# A nanobody against the helical surface of FliT

The target was the flagellar protein FliT from Pseudidiomarina, possibly a single domain of it. The site lay mostly along its helices, where leucine, methionine and valine side chains sat among charged and polar neighbours.

Target sequence: MSYQALLEHSNKMLDSVRNGDWDTLIETEVEYVREVERLSYAESGVELSDEQKLQKMTLLHTIMDQDREIRERLIERRAKLEETLLSMQKKQQLEHSYRN

Starting nanobody (VHH): QVQLVESGGGLVQAGGSLRLSCAASGRTVSDLNMGWFRQAQGKEREFVATILGSDDFTYYTNSVKGRFTISRDDATNTVYLQMNSLKPEDTAIYYCAANGRGKGVFIHYYDYMDYWGQGTQVTVSS

The predicted pose of the binder on its target:
């Protein structure tokens, strides 16, 4: 099991957030988290060669850069949804007030 | 249980330097993936830097790369954040955070940090 597989999930998540495909993002996130856990477990007690460490560091830098963009887009999406929900709650409260 | 205590914050002029310390207890810092986060007033807490357990891996957010250095001292069980060339934009409460090595593969947009310090204020005046 390798960081390359984690990168593939990260690529799919990034593509999903860029295209606003939130359903694909949610599905891929589950796979991403499972892969993170699998890699963390697999690395326990394992010594990597210098070349393997360099490859790991390169891939991790890429993944973390992508993770940062994914997080930025998720924060923007959440803020937009909160704004919409607040507007709907105000409308719903006004409708109840008029009926009472 | 892991406890994290930050220190070293304060007021500094732009261009200045500060060194934050995060003293850990309960587990050895080499068994933890540790990082620094910060929260400016009115903003969401954001990732600053991380250092993985026994690996040499460090990673920095773009806005601090080249100015901030994260390091670890196993003898004192402490993680440091050396902050140079400080800007007013660096003003925030800085939090030390940690998770176990089994969870340390960088799901920081999900806040997978298990332990948090109480924070230390850094204020950079122009």
């Amino acid at each position: 099991m390798s960081y390359q597989a984690l990168l593939e999930h990260s690529n799919k998540m990034l593509d999903s957030v860029r295209n606003g495909d939130w359903d694909t993002l949610i599905e891929t996130e589950v796979e991403y988290v499972r892969e993170v856990e699998r890699l963390s477990y697999a690395e326990s007690g394992v010594e990597l060669s210098d070349e393997q460490k360099l490859q790991k560091m390169t891939l991790l830098h890429t993944i973390m850069d992508q993770d940062r963009e994914i997080r930025e887009r998720l924060i923007e999406r959440r803020a937009k949804l909160e704004e919409t929900l607040l507007s709907m709650q105000k409308k719903q409260q006004l409708e109840h007030s008029y009926r009472n | 249980q892991v406890q994290l205590v930050e220190s070293g914050g304060g007021l500094v002029q732009a261009g200045g330097s500060l060194r934050l310390s995060c003293a850990a207890s309960g587990r050895t810092v080499s068994d933890l993936n540790m990082g620094w986060f910060r929260q400016a007033q009115g903003k969401e807490r954001e990732f600053v830097a991380t250092i993985l357990g026994s690996d040499d891996f460090t990673y920095y957010t773009n806005s601090v790369k080249g100015r901030f250095t994260i390091s670890r001292d196993d003898a004192t069980n402490t993680v440091y954040l050396q902050m140079n060339s400080l800007k007013p934009e660096d003003t925030a409460i800085y939090y030390c955070a940690a998770n176990g090595r089994g969870k340390g593969v960088f799901i920081h947009y999900y806040d997978y940090m298990d332990y948090w310090g109480q924070g230390t204020q850094v204020t950079v005046s122009s």

All structures and binding outcomes described here were computed by a prediction model, not measured. Numbering runs sequentially along each chain and follows no antibody scheme.

At the start, the binder's CDR2 loop placed Phe57 and Tyr59 around target Met64, its CDR3 loop reached from target Val33 and Val36 across to Arg71, and its framework Glu44 paired with target Arg78. Each trial was compared with the working design, the best one so far.

## The CDR2 tyrosine and the CDR3 surface

Trial 1, Y59F + K103D, ranked worse, and the model could not place it reliably. In CDR2, Tyr59 had rested against target His61, Met64 and Asp65, hydrogen bonding to Asp65 and Arg68, while CDR3's Lys103 had only grazed target Ser40. Phenylalanine lacks tyrosine's hydroxyl, a plausible cost, although the charge reversal may also have mattered.

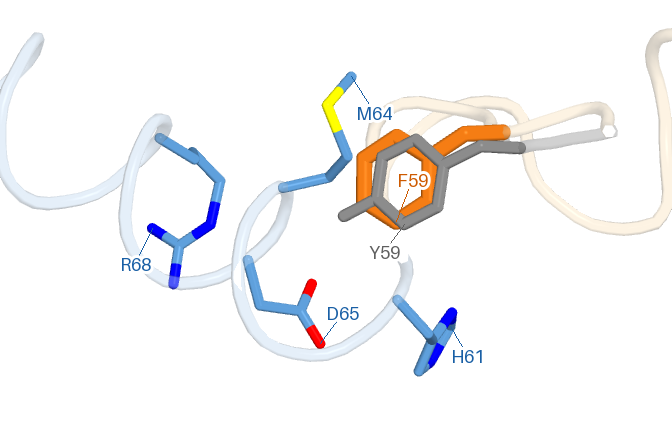
Y59F beside target His61, Met64, Asp65 and Arg68, with gray marking the old side chain, orange the new and blue the target. Only one of the repeated predictions is pictured each time, with dashes for its possible hydrogen bonds; only those that persist from model to model count as bonds in the text.

Trial 2, F106R + Y109V, came out about level. In CDR3, position 106 traded hydrophobic contact with target Leu60 and Met64 for packing against Met13 and Tyr32 and a salt bridge to Asp67. Binder Val109 lost the tyrosine's contacts with target Arg71 and Leu74. Gains may have offset losses, and neither swap was kept.

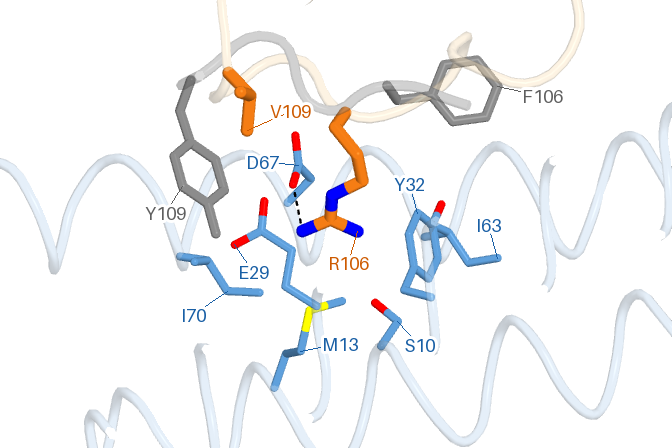
F106R + Y109V near target Met13, Tyr32 and Asp67, with the old binder laid onto the new pose.

Trial 3, G104S + V105I, left predicted binding essentially unchanged and was set aside. Binder Ile105 reached target Tyr32, Leu60 and Ile63 in place of Val36, while binder Ser104 made little contact. Hydrogen bonds to target Asp67 and the Asp65 backbone disappeared, perhaps cancelling the benefit of a larger hydrophobic side chain.

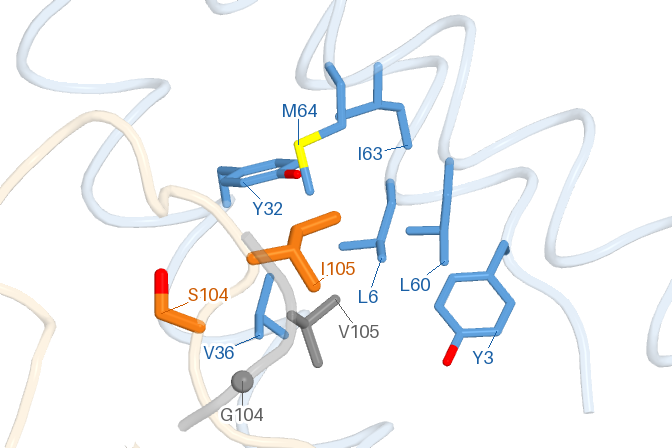
G104S + V105I among target Tyr32, Val36, Leu60 and Ile63.

Trial 4, F106L + Y110P, also ranked about the same and was not kept. Binder Leu106 met target Val36 instead of Leu60 and Met64, and Pro110, like the tyrosine it replaced, only skimmed target Arg71. In the starting design, position 106 seemed able to accommodate quite different side chains by changing partners.

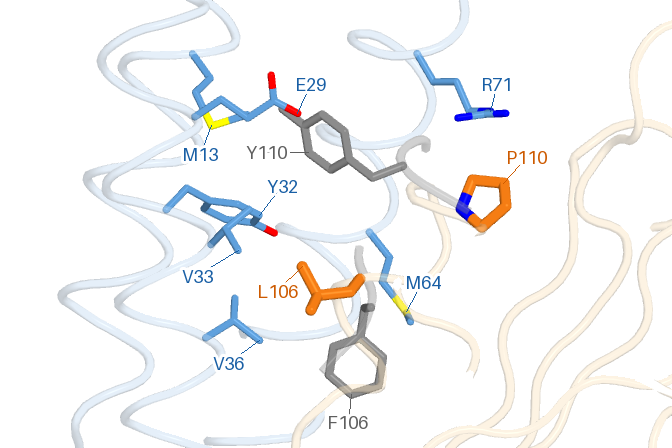
F106L + Y110P with target Val36, Met64 and Arg71.

Trial 5, R101K + Y110P, came out behind in the prediction, with no dependable pose. Both original CDR3 residues had been peripheral, Arg101 near target Ser40 and Tyr110 near target Glu29 and Arg71. Those contacts did not explain the loss.

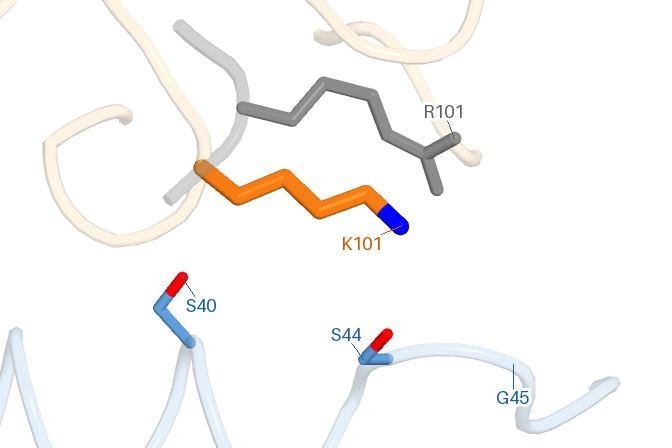
R101K near target Ser40, Ser44 and Gly45.

Trial 6, L32Y + G104Y + H108M + Y109R, was expected to enhance affinity and became the working design. The pose shifted. In CDR3, Tyr104 laid a ring against target Leu60 where glycine had offered no side chain, and Met108 exchanged histidine's hydrogen bond to target Asp67 for packing against Met64 and Arg68. Binder Arg109 gave up the tyrosine's packing to form salt bridges with target Glu29 and Asp67, while binder Phe106 gained target Val33.

The new CDR1 tyrosine made no lasting contact. Added hydrophobic coverage and complementary charge probably helped, but no swap could be credited alone.

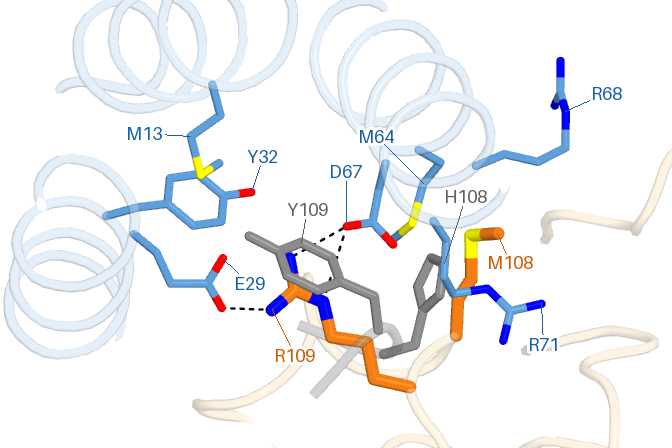
H108M + Y109R among target Glu29, Met64, Asp67, Arg68 and Arg71.

Trial 7, L52M + I107D, was predicted to bind worse. CDR2 position 52 remained at the edge of target Leu60, and CDR3's Asp107 lost isoleucine's faint contact with target Met64. A carboxylate may have been costly near this hydrophobic surface, though such small contact changes offered weak evidence.

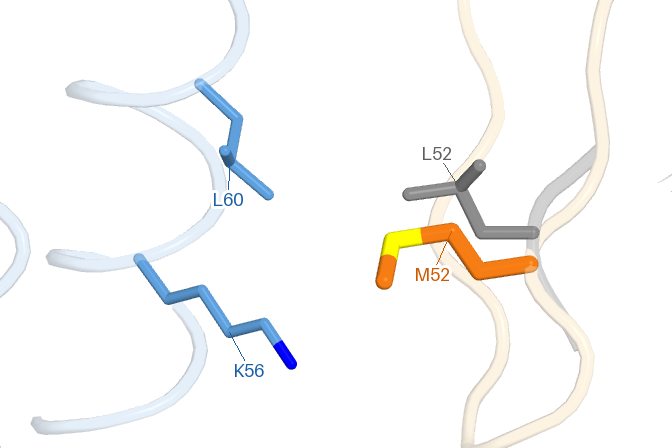
L52M beside target Lys56 and Leu60.

Trial 8, I107A + Y110P, came out ahead in the prediction, and both swaps were carried forward. Binder Ala107 still only brushed target Met64, and position 110 had no stable contact before or after. Elsewhere, binder Tyr104 gained a hydrogen bond to target Glu43, suggesting an adjustment of the loop. Having also appeared in level and losing trials, Y110P was not evidently helpful by itself.

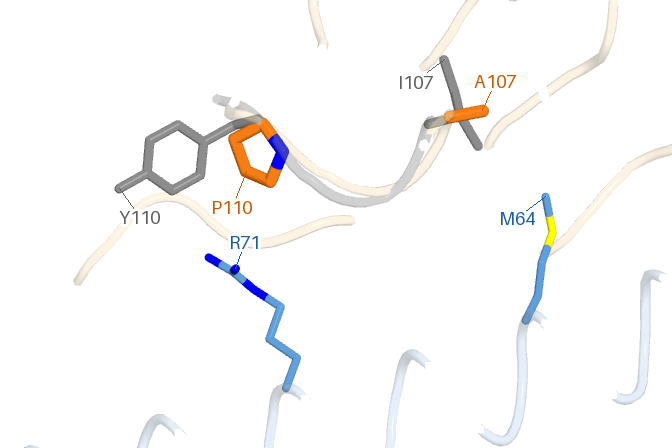
I107A + Y110P with target Met64 and Arg71.

## CDR2 and the patch around target Leu60

Trial 9, S54F + D56M, ranked far better and became the working design. Neither original CDR2 residue had held a contact. Binder Phe54 now lay against target Lys53, Lys56, Met57 and Leu60, and binder Leu52 gained target Met64. Lysine has a long hydrocarbon stem beneath its charge, so this patch could suit an aromatic ring. Since binder Met56 made no persistent contact, Phe54 was the likelier contributor, although the swaps were not tested separately.

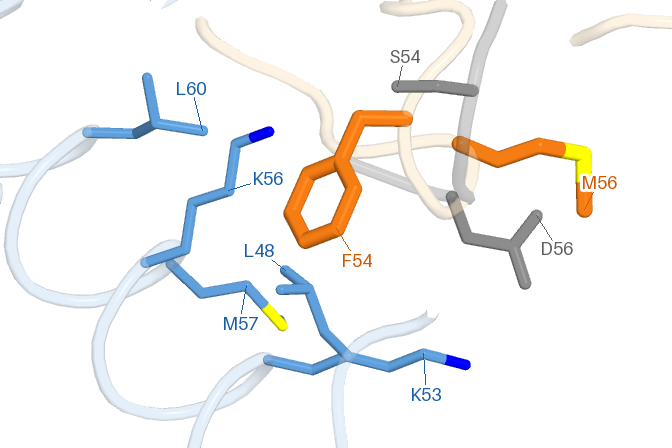
S54F + D56M near target Lys53, Lys56, Met57 and Leu60.

Trial 10, F57L + G102P + Y112T + D114N, was expected to reduce affinity sharply and yielded no trustworthy pose. Binder Phe57 had spanned target Met57, Leu60, His61 and Met64, a surface leucine might cover less fully. The three CDR3 positions had made little or no contact, but proline in place of flexible Gly102 could have distorted that loop.

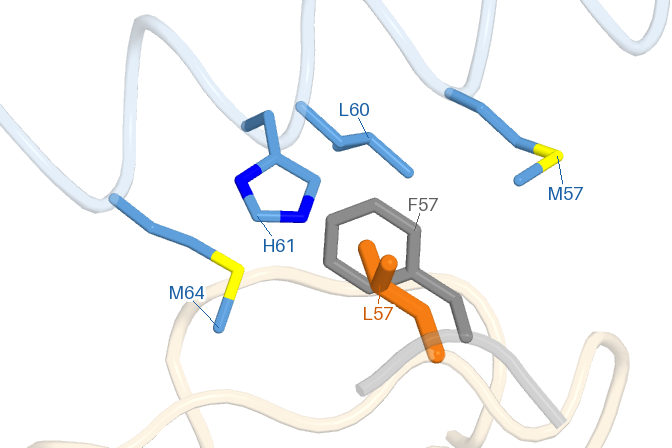
F57L with target Met57, Leu60, His61 and Met64.

Trial 11, Y59D + F106H, fell far behind in the prediction, and its placement was uncertain. Aspartate removed binder Tyr59's ring and would have put negative charge near target Asp65. Binder Phe106, by now seated against target Tyr32, Val33 and Val36, became smaller and more polar. Either change could have weakened the interface.

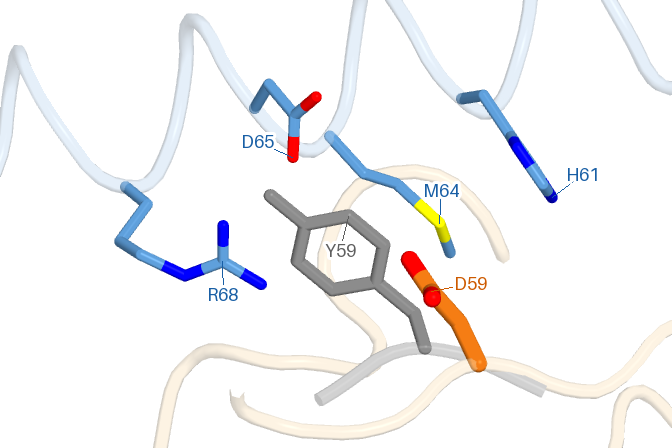
Y59D beside target His61, Met64, Asp65 and Arg68.

Trial 12, L52H + D114S, ranked far worse. Binder His52 lost leucine's packing against target Leu60 and Met64, and nearby Phe54 came away from target Lys53, Met57 and Leu60. A new salt bridge between binder Asp55 and target Lys56 did not compensate. Position 114 had no stable contact in either form, so the simplest inference was that Leu52 supported CDR2's hydrophobic cluster.

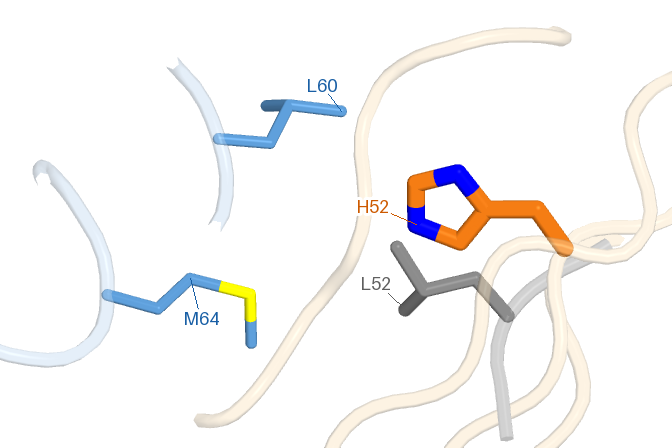
L52H next to target Leu60 and Met64.

Trial 13, F54L + Y59N + G102D + D111N, was predicted to bind much worse. Of the ring's former partners, binder Leu54 kept only target Met57. Binder Asn59 still hydrogen bonded to target Asp65 and Arg68 but lost tyrosine's packing and its bonds to the target backbone. In CDR3, Asp102 gained a hydrogen bond to target Ser40, while Asn111 stayed out of contact. Polar contacts apparently could not replace the lost aromatic surface.

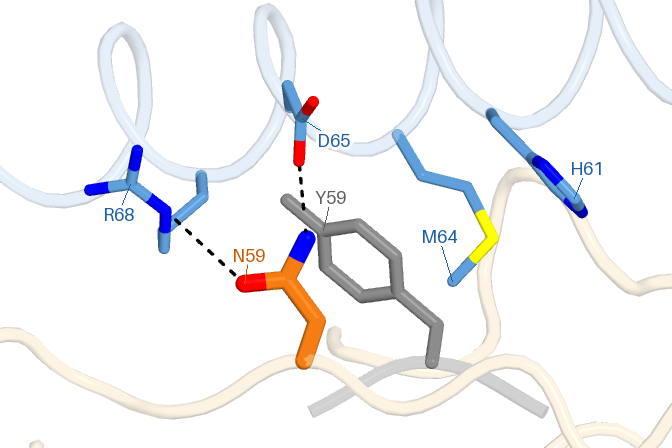
Y59N among target His61, Met64, Asp65 and Arg68.

Trial 14, D55V + F57Y + T58S + F106A, was expected to hurt binding greatly, and no reliable pose emerged. Binder Asp55 and Thr58 had contributed little direct contact. Tyrosine added a hydroxyl to the ring lying against target Leu60 and Met64, while alanine removed the ring covering target Val33 and Val36. These were plausible liabilities, but their effects could not be separated.

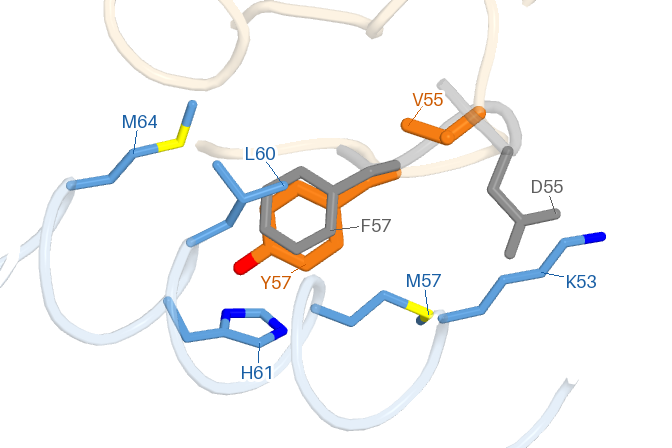
D55V + F57Y near target Met57, Leu60, His61 and Met64, with the variant laid onto the earlier design's pose.

## CDR3 along the helix bearing target Val36 and Ser40

Trial 15, Y59F + G102F + Y104N + R109S, ranked far worse. In a shifted pose, binder Phe102 gained packing against target Ser40, Glu43 and Ser44. However, binder Phe59 lacked the hydrogen bonds to target Asp65 and Arg68, Asn104 bonded to target Tyr3 instead of Glu43, and Ser109 lost the salt bridges to target Glu29 and Asp67. Binder Phe54 and Phe57 also left target Leu60. The new patch seemed too small a return for such widespread losses.

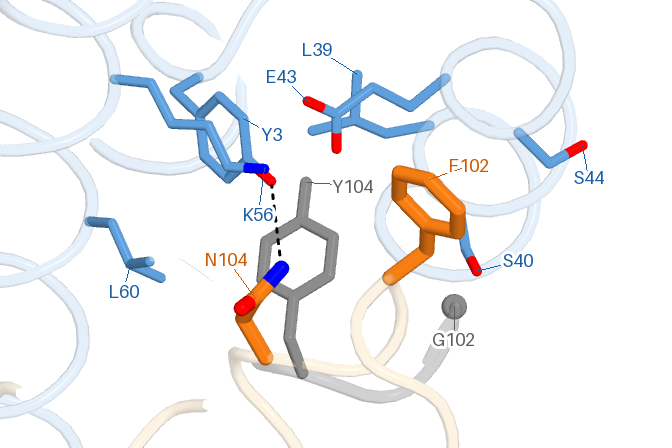
G102F + Y104N with target Tyr3, Ser40, Glu43, Ser44 and Leu60.

Trial 16, F106A + Y112F, came out far behind in the prediction. Binder Ala106 retained only a glancing contact with target Val36, and although binder Phe112 settled against target Val33 and Val36, it did not rescue the design. Binder Phe54 also lost target Lys53. Arginine and leucine had been tolerated at 106 earlier, so alanine may have been too small, or the ring may have become more important after the pose shifted in trial 6.

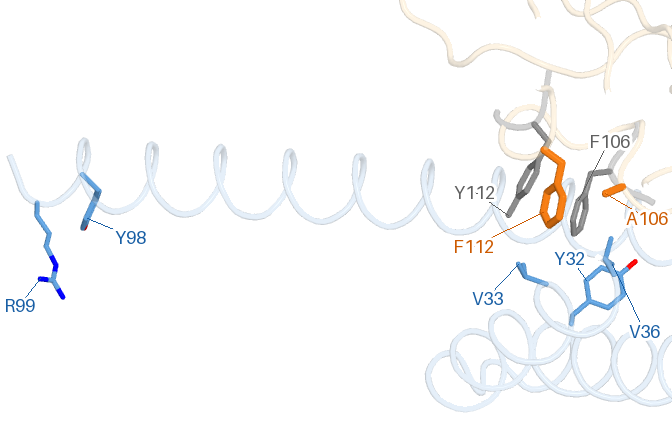
F106A + Y112F beside target Tyr32, Val33 and Val36.

Trial 17, T58S + G102K, was expected to reduce affinity substantially. Binder Lys102 leaned against target Ser40, which glycine had scarcely reached, position 58 remained without stable contact, and binder Phe54 lost target Lys53. These modest changes did not explain so large a drop. Every replacement of Gly102 accompanied a large loss, hinting that the loop needed glycine's backbone freedom, though none was tested alone.

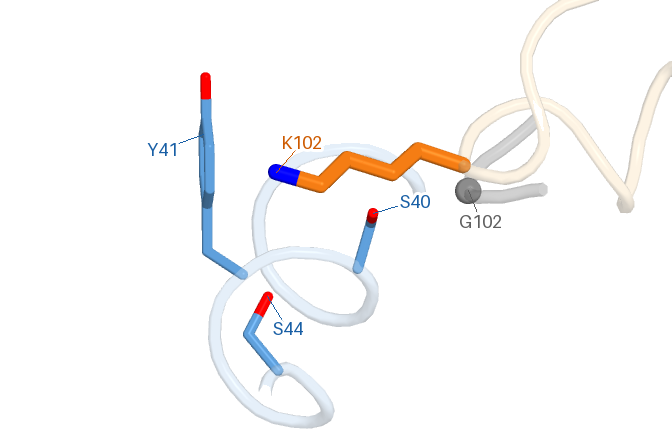
G102K near target Ser40, Tyr41 and Ser44.

## The whole interface

The best design was the one from trial 9, carrying L32Y + S54F + D56M + G104Y + I107A + H108M + Y109R + Y110P. It ranked far better than the start, and its interface was predicted with confidence.

Final sequence: QVQLVESGGGLVQAGGSLRLSCAASGRTVSDYNMGWFRQAQGKEREFVATILGFDMFTYYTNSVKGRFTISRDDATNTVYLQMNSLKPEDTAIYYCAANGRGKYVFAMRPDYMDYWGQGTQVTVSS

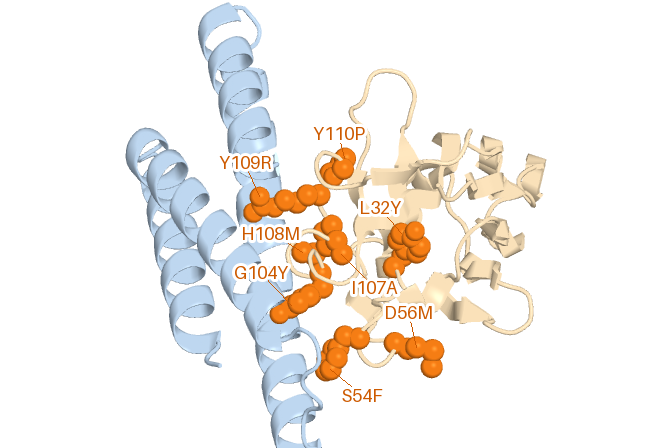
The final complex, with the target pale blue, the binder pale orange and side chains that differ from the start as orange spheres.

The predictions favored broad hydrophobic coverage with polar partners at its edges. In CDR2, that meant Leu52 and aromatic rings at 54 and 57 over the patch around target Met57, Leu60 and Met64, with Tyr59 supplying both packing and hydrogen bonds to target Asp65 and Arg68.

In CDR3, they favored Tyr104 between target Leu60 and Glu43, hydrophobic Val105 and Phe106 against target Tyr32 and Val36, Met108 against target Met64, and a positive Arg109 between target Glu29 and Asp67. Framework Glu44 retained its salt bridge to target Arg78.

Because swaps always came in groups, the cautions remained inferences. The predictions disfavored designs that replaced Tyr59 or Gly102, made position 52 polar or 107 acidic, or shrank the rings at 54, 57, 104 and 106 in the final pose, even when new contacts appeared elsewhere.